The chemical problem at this site on ribonuclease VapC22 is that its hydrophobic groups are mixed in with charged ones. Leucines lie among glutamates, arginines and a glutamine on a largely helical surface, so a binder has to cover the greasy parts without stranding their polar neighbours away from water.

The target sequence is: MNLLLDTHALIWWVEDSPRLPVLAVEAIENADGRVAFSAASIWEIATKLRIGKLKMRRGLGDAVSDLSGRARLEPLAISVEHGRLAGELEGPHTDPFDRMLIAQAQLEGFAVVTSEPIFRHYRVPVVW

The starting binder is a nanobody, numbered sequentially rather than by an antibody scheme: EVQLVESGGGLVQAGGSLRLSCVASGIDISKYAMAWYRQPPGNERDWVATILGSLINYADSVKGRFTVSRDNAKNTLYLQMNSLEPEDTATYYCWDIRRDIWGQGTLVTVSS

A model of the two together, with the target as the first chain:
């Protein structure tokens, strides 16, 4: 199963937070496919740090370095196709970061590690 | 109004081939994201493939055996299925992703 972490799951993974459920940790550690994080999540984290809505124990650059090294999470770039679908999705959800994760999951065939019910509304399988 | 109509399902022996069609109206399939999904008996729908522009992605279970294509003049999406296995038995659906519109499905049965 290929996994894409949502922004909160990514933060809690890098900080080794107990807020990340045991089932999510086990899914990430035992994945037999790709395990990824989106550039959209990095954009969201960087934005929230800048505006004071998020605090992290580590600097964002150091956290991202660790993801590609020890953690073996693959960075997922945003493509033109990802941007098109994220903008074109109909339905109720307006958060642009979530819409990008939804579109990437739909186009690339990921399940998303998330507590948010909106992903299932868009036919994206979830792990939590 | 978007309508999607799948056809081409049927009974086939393992190792055989089928080509499914999804005829669309009310949408230009060359411009918007489309997908193939399948629902095995008694199970949830599984992703098979996605197409948007030149992007085509396949589920690992079908890579190398299934091919998505389209004929823009006929506004038709195709799924060519080769080397069929009993595990490919399912109802196959095409999906207009952005509008969450599905066709009625076409049944594929692969016998051993």
């Amino acid at each position: 199963m290929n996994l894409l972490l949502d922004t909160h799951a990514l933060i809690w993974w890098v900080e080794d937070s107990p807020r990340l459920p045991v089932l999510a940790v086990e899914a990430i550690e035992n994945a037999d496919g790709r395990v990824a994080f989106s550039a959209a999540s990095i954009w969201e984290i960087a934005t929230k740090l800048r505006i004071g809505k998020l605090k992290m124990r580590r600097g964002l650059g150091d956290a991202v370095s660790d993801l590609s090294g020890r953690a073996r999470l693959e960075p997922l770039a945003i493509s033109v196709e990802h941007g098109r679908l994220a903008g074109e999705l109909e339905g109720p959800h307006t958060d642009p970061f979530d819409r990008m994760l939804i579109a990437q999951a739909q186009l690339e065939g990921f399940a998303v590690v998330t507590s948010e019910p909106i992903f299932r509304h868009y036919r994206v399988p979830v792990v939590w | 109004e978007v309508q999607l109509v799948e056809s081409g399902g049927g009974l086939v022996q393992a190792g055989g081939s089928l080509r499914l069609s999804c005829v669309a109206s009310g949408i230009d399939i060359s411009k918007y994201a489309m997908a193939w999904y399948r629902q095995p008996p008694g199970n949830e729908r599984d992703w098979v493939a996605t197409i948007l522009g030149s992007l085509i992605n396949y589920a690992d279970s079908v890579k190398g055996r299934f091919t998505v294509s389209r004929d823009n003049a006929k506004n038709t999406l195709y799924l060519q299925m080769n080397s069929l296995e009993p595990e490919d038995t399912a109802t196959y659906y095409c999906w207009d992703i952005r509008r969450d519109i599905w066709g009625q499905g076409t049944l594929v049965t692969v016998s051993s």

Structures and outcomes here are computed, so the effects on binding, however reasonable, remain unmeasured predictions. Each candidate carries one mutation and is compared with the parent sequence, the best design up to that point.

We begin in the binder's CDR2 with S54→I, where the serine only grazes target E81. The candidate is predicted to bind far worse. It has no reliable pose, but a branched hydrocarbon is probably a poor neighbour for a carboxylate.

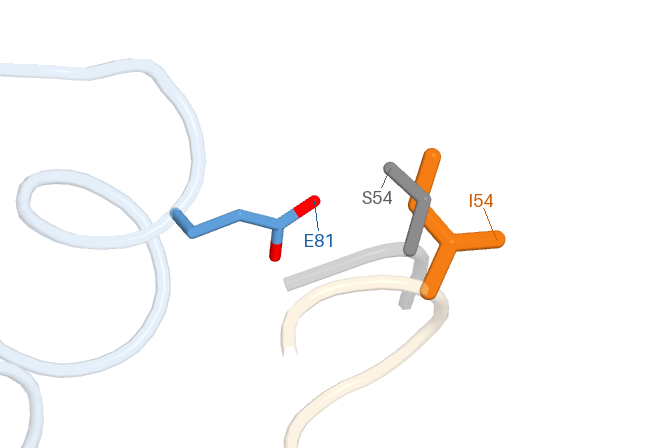
S54→I beside target E81, with the old side chain gray, the new one orange and target residues blue. Throughout, dashed lines are the polar contacts of just the one model drawn; the discussion ignores those that don't recur across predictions.

In CDR3, R99→T replaces an arginine that lies against target E90 and forms a salt bridge with it. The modelled interaction gets much weaker, and the binder's placement becomes uncertain. Threonine gives up both charge and reach, and either could matter.

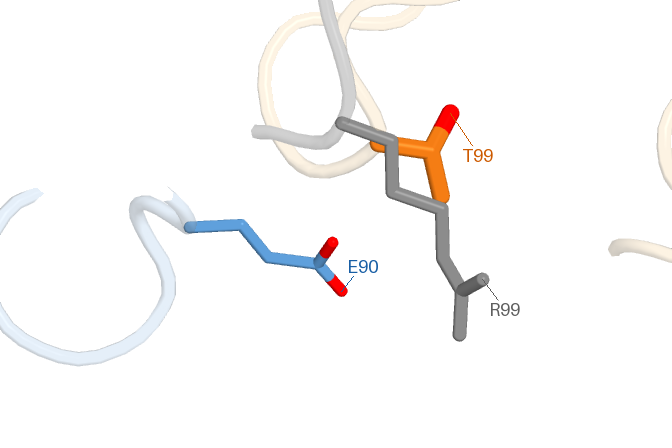
R99→T near target E90, overlaid on the parent's pose.

R99→S puts serine in place of the same partner of target E90. This too scores far below the parent sequence, without a dependable pose. Serine is unbranched, so threonine's branching is unlikely to be the whole trouble.

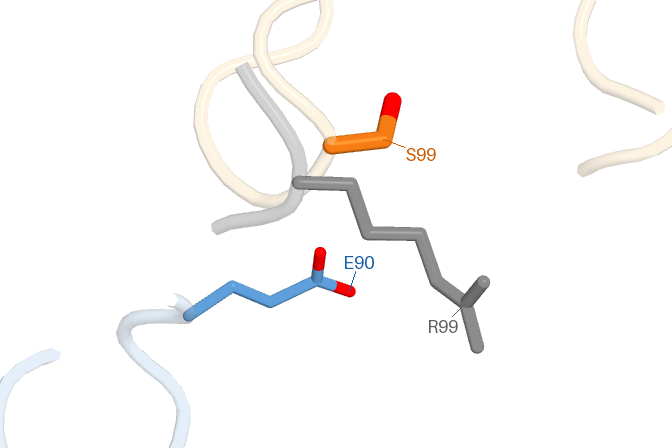
R99→S with target E90.

T50→F alters a CDR2 threonine that hydrogen bonds to the backbone of target Q106 and rests on L107. The mutation is expected to reduce affinity sharply. The new contacts cannot be trusted, though I suspect the ring is too large to sit so near the target's main chain.

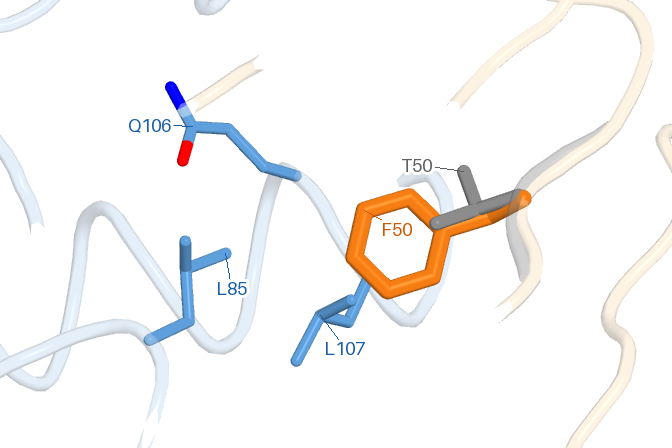
T50→F superimposed on the parent's pose, with target L85, Q106 and L107.

Further along CDR2, L55→F exchanges a leucine that touches target E81 and L107. It is predicted to impair binding, and no clear pose emerges. Both side chains are hydrophobic, which points to size or shape as the difficulty.

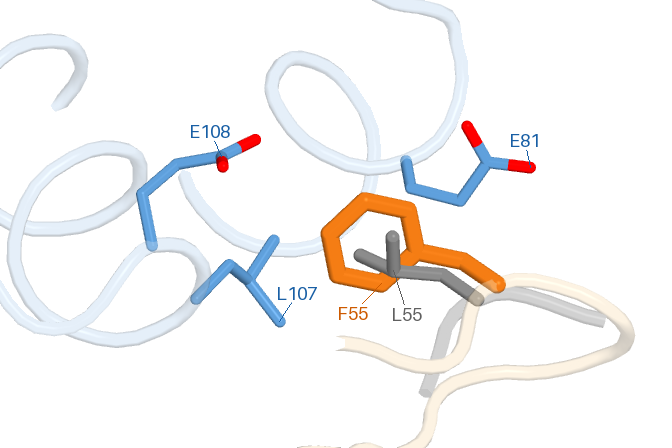
L55→F with target E81, L107 and E108.

N57→D changes a CDR2 amide that hydrogen bonds to target E108 and the backbone of L107. This candidate scores far below the parent. Its geometry is unresolved, but aspartate lacks the amide's hydrogen bond donor and would plausibly repel the glutamate.

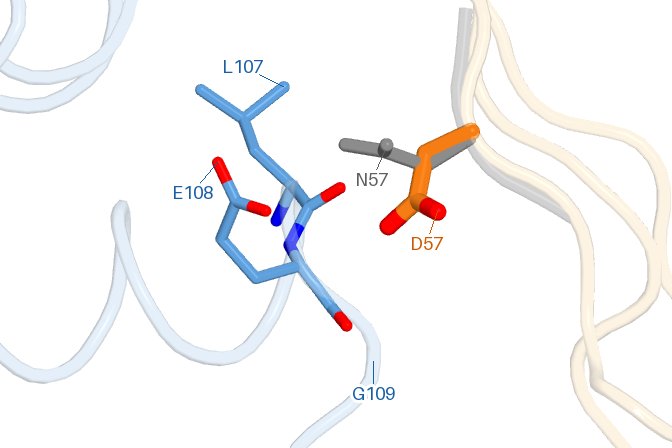
N57→D laid onto the parent's pose, near target L107, E108 and G109.

With I97→T, the CDR3 isoleucine that sits against target L85 and Q106 becomes smaller and more polar. Predicted binding is much worse, with no settled placement. Threonine keeps the β-branch, so the likely loss is hydrocarbon surface.

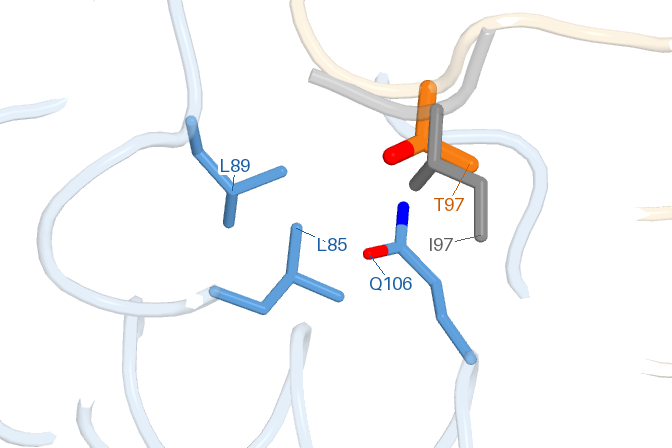
I97→T in the parent's pose, with target L85, L89 and Q106.

L55→Q offers a polar amide where the binder's leucine meets target E81 and L107. The modelled interaction weakens greatly. There is no trustworthy pose to inspect, but beside the milder loss with phenylalanine, this suggests that polarity costs more here than bulk.

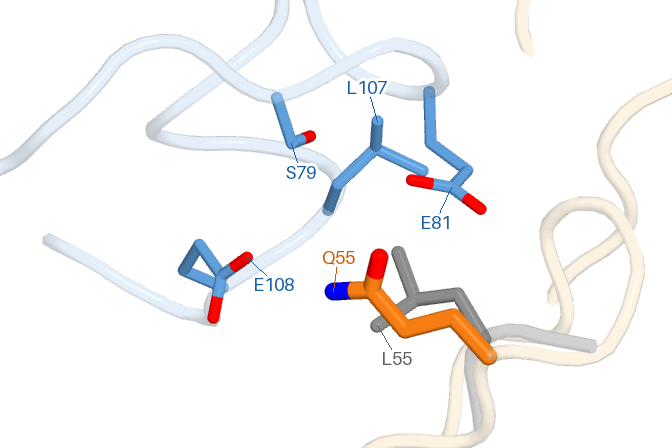
L55→Q overlaid on the parent's pose, among target S79, E81, L107 and E108.

D100→E adds a methylene to the CDR3 aspartate that forms a salt bridge with target R123. The change is predicted to impair binding severely and leaves the pose in doubt. Since the charge is unchanged, the position of the carboxylate probably matters.

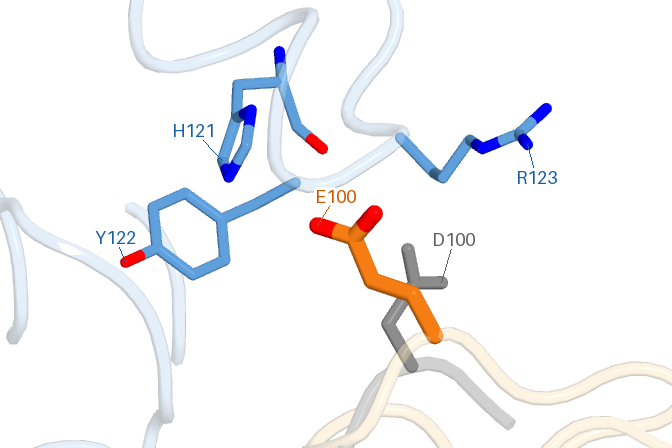
D100→E with target H121, Y122 and R123.

I97→D brings a charge to the binder's contact with target L85 and Q106. Expected affinity falls steeply, again without a credible pose. Burying a carboxylate against leucine should be costly, and together with the threonine result this suggests a need for a nonpolar side chain.

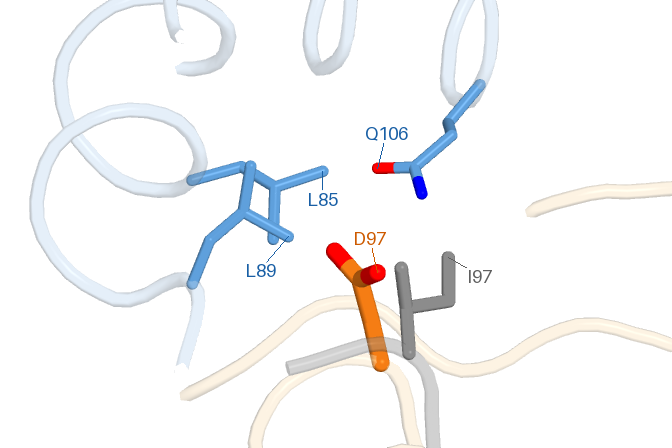
I97→D placed on the parent's pose, with target L85, L89 and Q106.

L52→F enlarges a CDR2 leucine that lies against target E81, R84 and L107. The candidate is predicted to bind better and becomes the parent sequence. The ring keeps those neighbours and also reaches target L85. Elsewhere, binder A33 loses touch with target L85, W47 with target E108, and L55 with target L107. Presumably the broad ring covers the leucines and the aliphatic stems of the charged residues well enough to compensate.

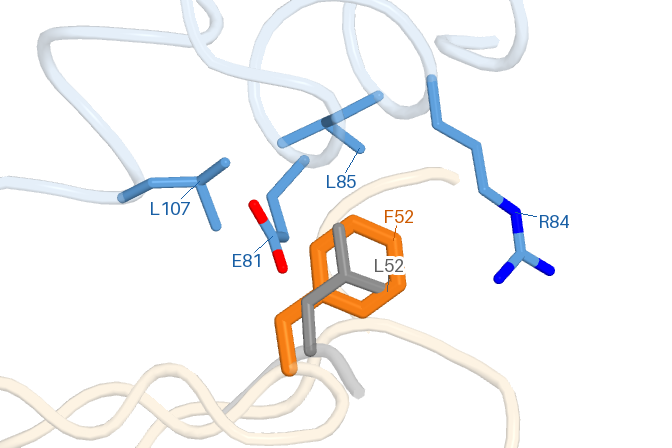
L52→F among target E81, R84, L85 and L107.

On that background, Y32→N replaces a CDR1 tyrosine leaning on target E88. It scores above the parent and is carried forward. The asparagine makes no lasting contact with the target, while binder A33 regains target L85 and binder R99 loses its salt bridge to target E90. These contacts do not readily explain the gain, though removing the ring may let the loop settle. The result also suggests that the earlier R99 mutations cost more than an ion pair.

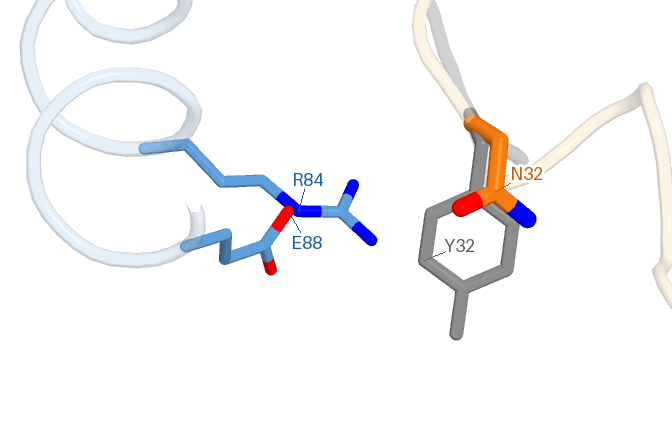
Y32→N with target R84 and E88.

T50→V swaps a hydroxyl for a methyl on the threonine that bonds to the target's Q106 backbone and touches L107. The modelled interaction gets stronger, so V50 joins F52 and N32 in the parent sequence. Valine stays against L107 and gives up the hydrogen bond, but binder framework residue W47 now bonds to the Q106 backbone. Set against phenylalanine, this suggests that compact size matters more than the hydroxyl, at least when a neighbour can satisfy the backbone.

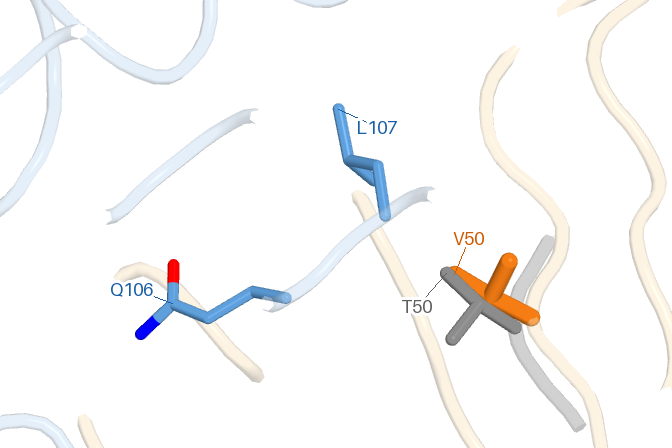
T50→V beside target Q106 and L107.

L55→M gives a flexible thioether to a binder position whose leucine now touches only target E81. Predicted binding is essentially unchanged, and the parent keeps leucine. Methionine contacts both E81 and L107, but a hydrogen bond that binder S54 makes to E81 in the parent disappears, so the effects may cancel.

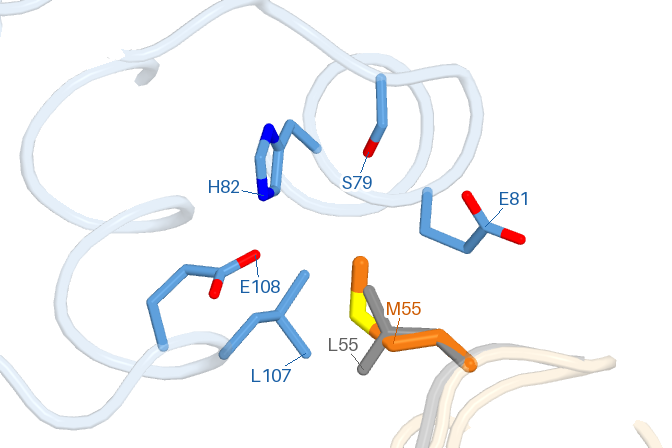
L55→M with target S79, E81, H82, L107 and E108.

R98→W replaces a CDR3 arginine that rests on target E88 and holds E90 through both a salt bridge and a hydrogen bond between backbones. The candidate is predicted to bind far worse and cannot be placed reliably. Lost charge and added bulk could both contribute.

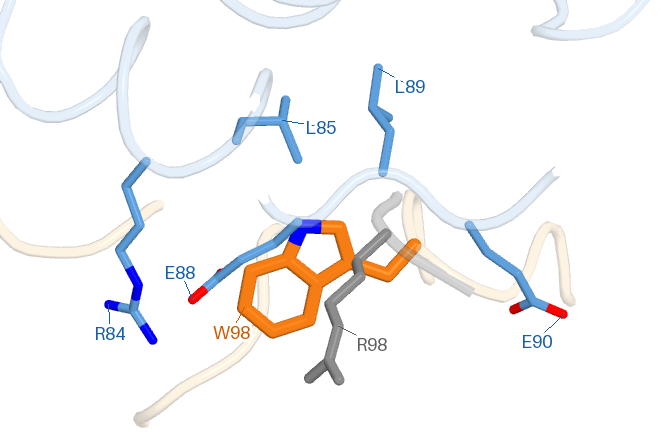
R98→W near target R84, L85, E88, L89 and E90.

R98→S puts a small polar residue at the same contact with target E88 and E90. It is expected to reduce affinity greatly. The E88 contact and the backbone hydrogen bond survive while the salt bridge goes, which makes the missing charge a likely cause for both mutations at this position.

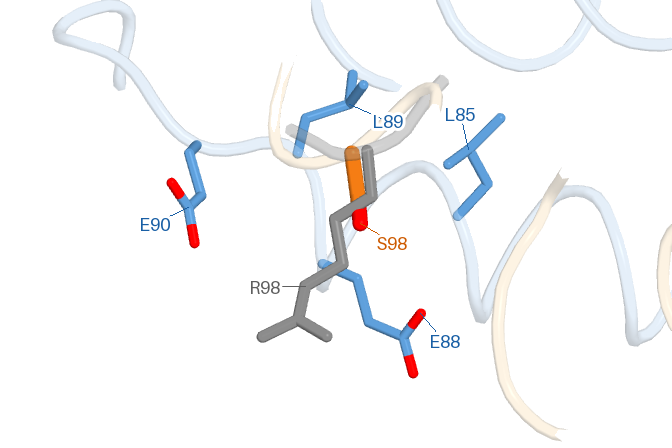
R98→S with target L85, E88, L89 and E90.

D100→F substitutes an aromatic ring for the binder's acidic partner of target R123. It scores far below the parent sequence. The ring lies against target Y122 and the bridge to R123 is gone. Binder R99 recovers its salt bridge to target E90, but R98 loses its own, and S54 loses its hydrogen bond to target E81. The new packing apparently cannot replace a well placed carboxylate.

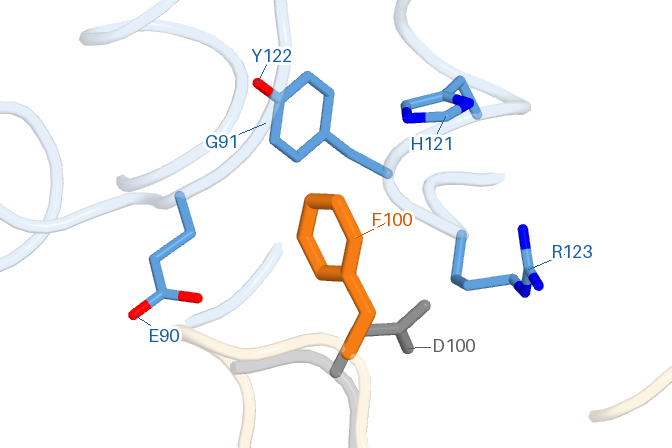
D100→F with target E90, G91, H121, Y122 and R123.

The best design therefore combines Y32→N, T50→V and L52→F. It scores far above the starting nanobody, although its predicted interface carries only moderate confidence.

Its sequence is: EVQLVESGGGLVQAGGSLRLSCVASGIDISKNAMAWYRQPPGNERDWVAVIFGSLINYADSVKGRFTVSRDNAKNTLYLQMNSLEPEDTATYYCWDIRRDIWGQGTLVTVSS

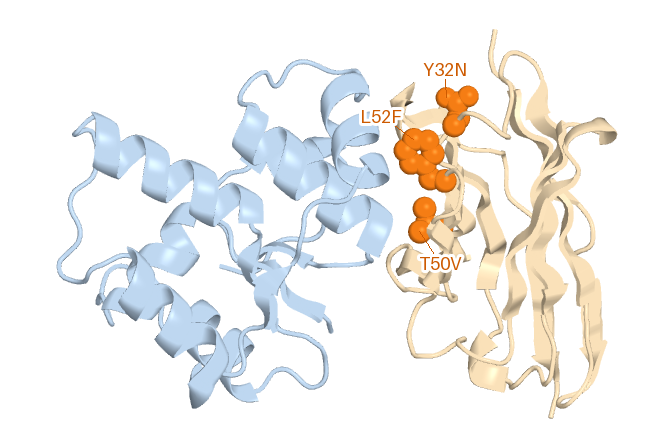
The final complex, with the target pale blue, the binder pale orange and the side chains changed by Y32→N, T50→V and L52→F as orange spheres.

The predictions favor a binder that covers target L85 and L107 with nonpolar side chains of the appropriate size: an aromatic ring at binder position 52, a compact valine at 50 and isoleucine at 97. Nearby, position 55 takes leucine or methionine about equally, and 32 does better as asparagine than as tyrosine.

Around that patch they favor specific polar partners: R98 for target E90, the short acid D100 for target R123, the N57 amide for target E108 and the L107 backbone, and S54 for target E81. Arginine is also preferred at 99. Binder K31, A33, W47 and W95 make contacts too, but no mutation tests them. The changes to avoid, on these predictions, are a phenyl ring at 50 or 55, polarity at 55 or 97, a branched hydrophobe at 54, an acid at 57, removing either CDR3 arginine, and lengthening or removing the carboxylate side chain at 100.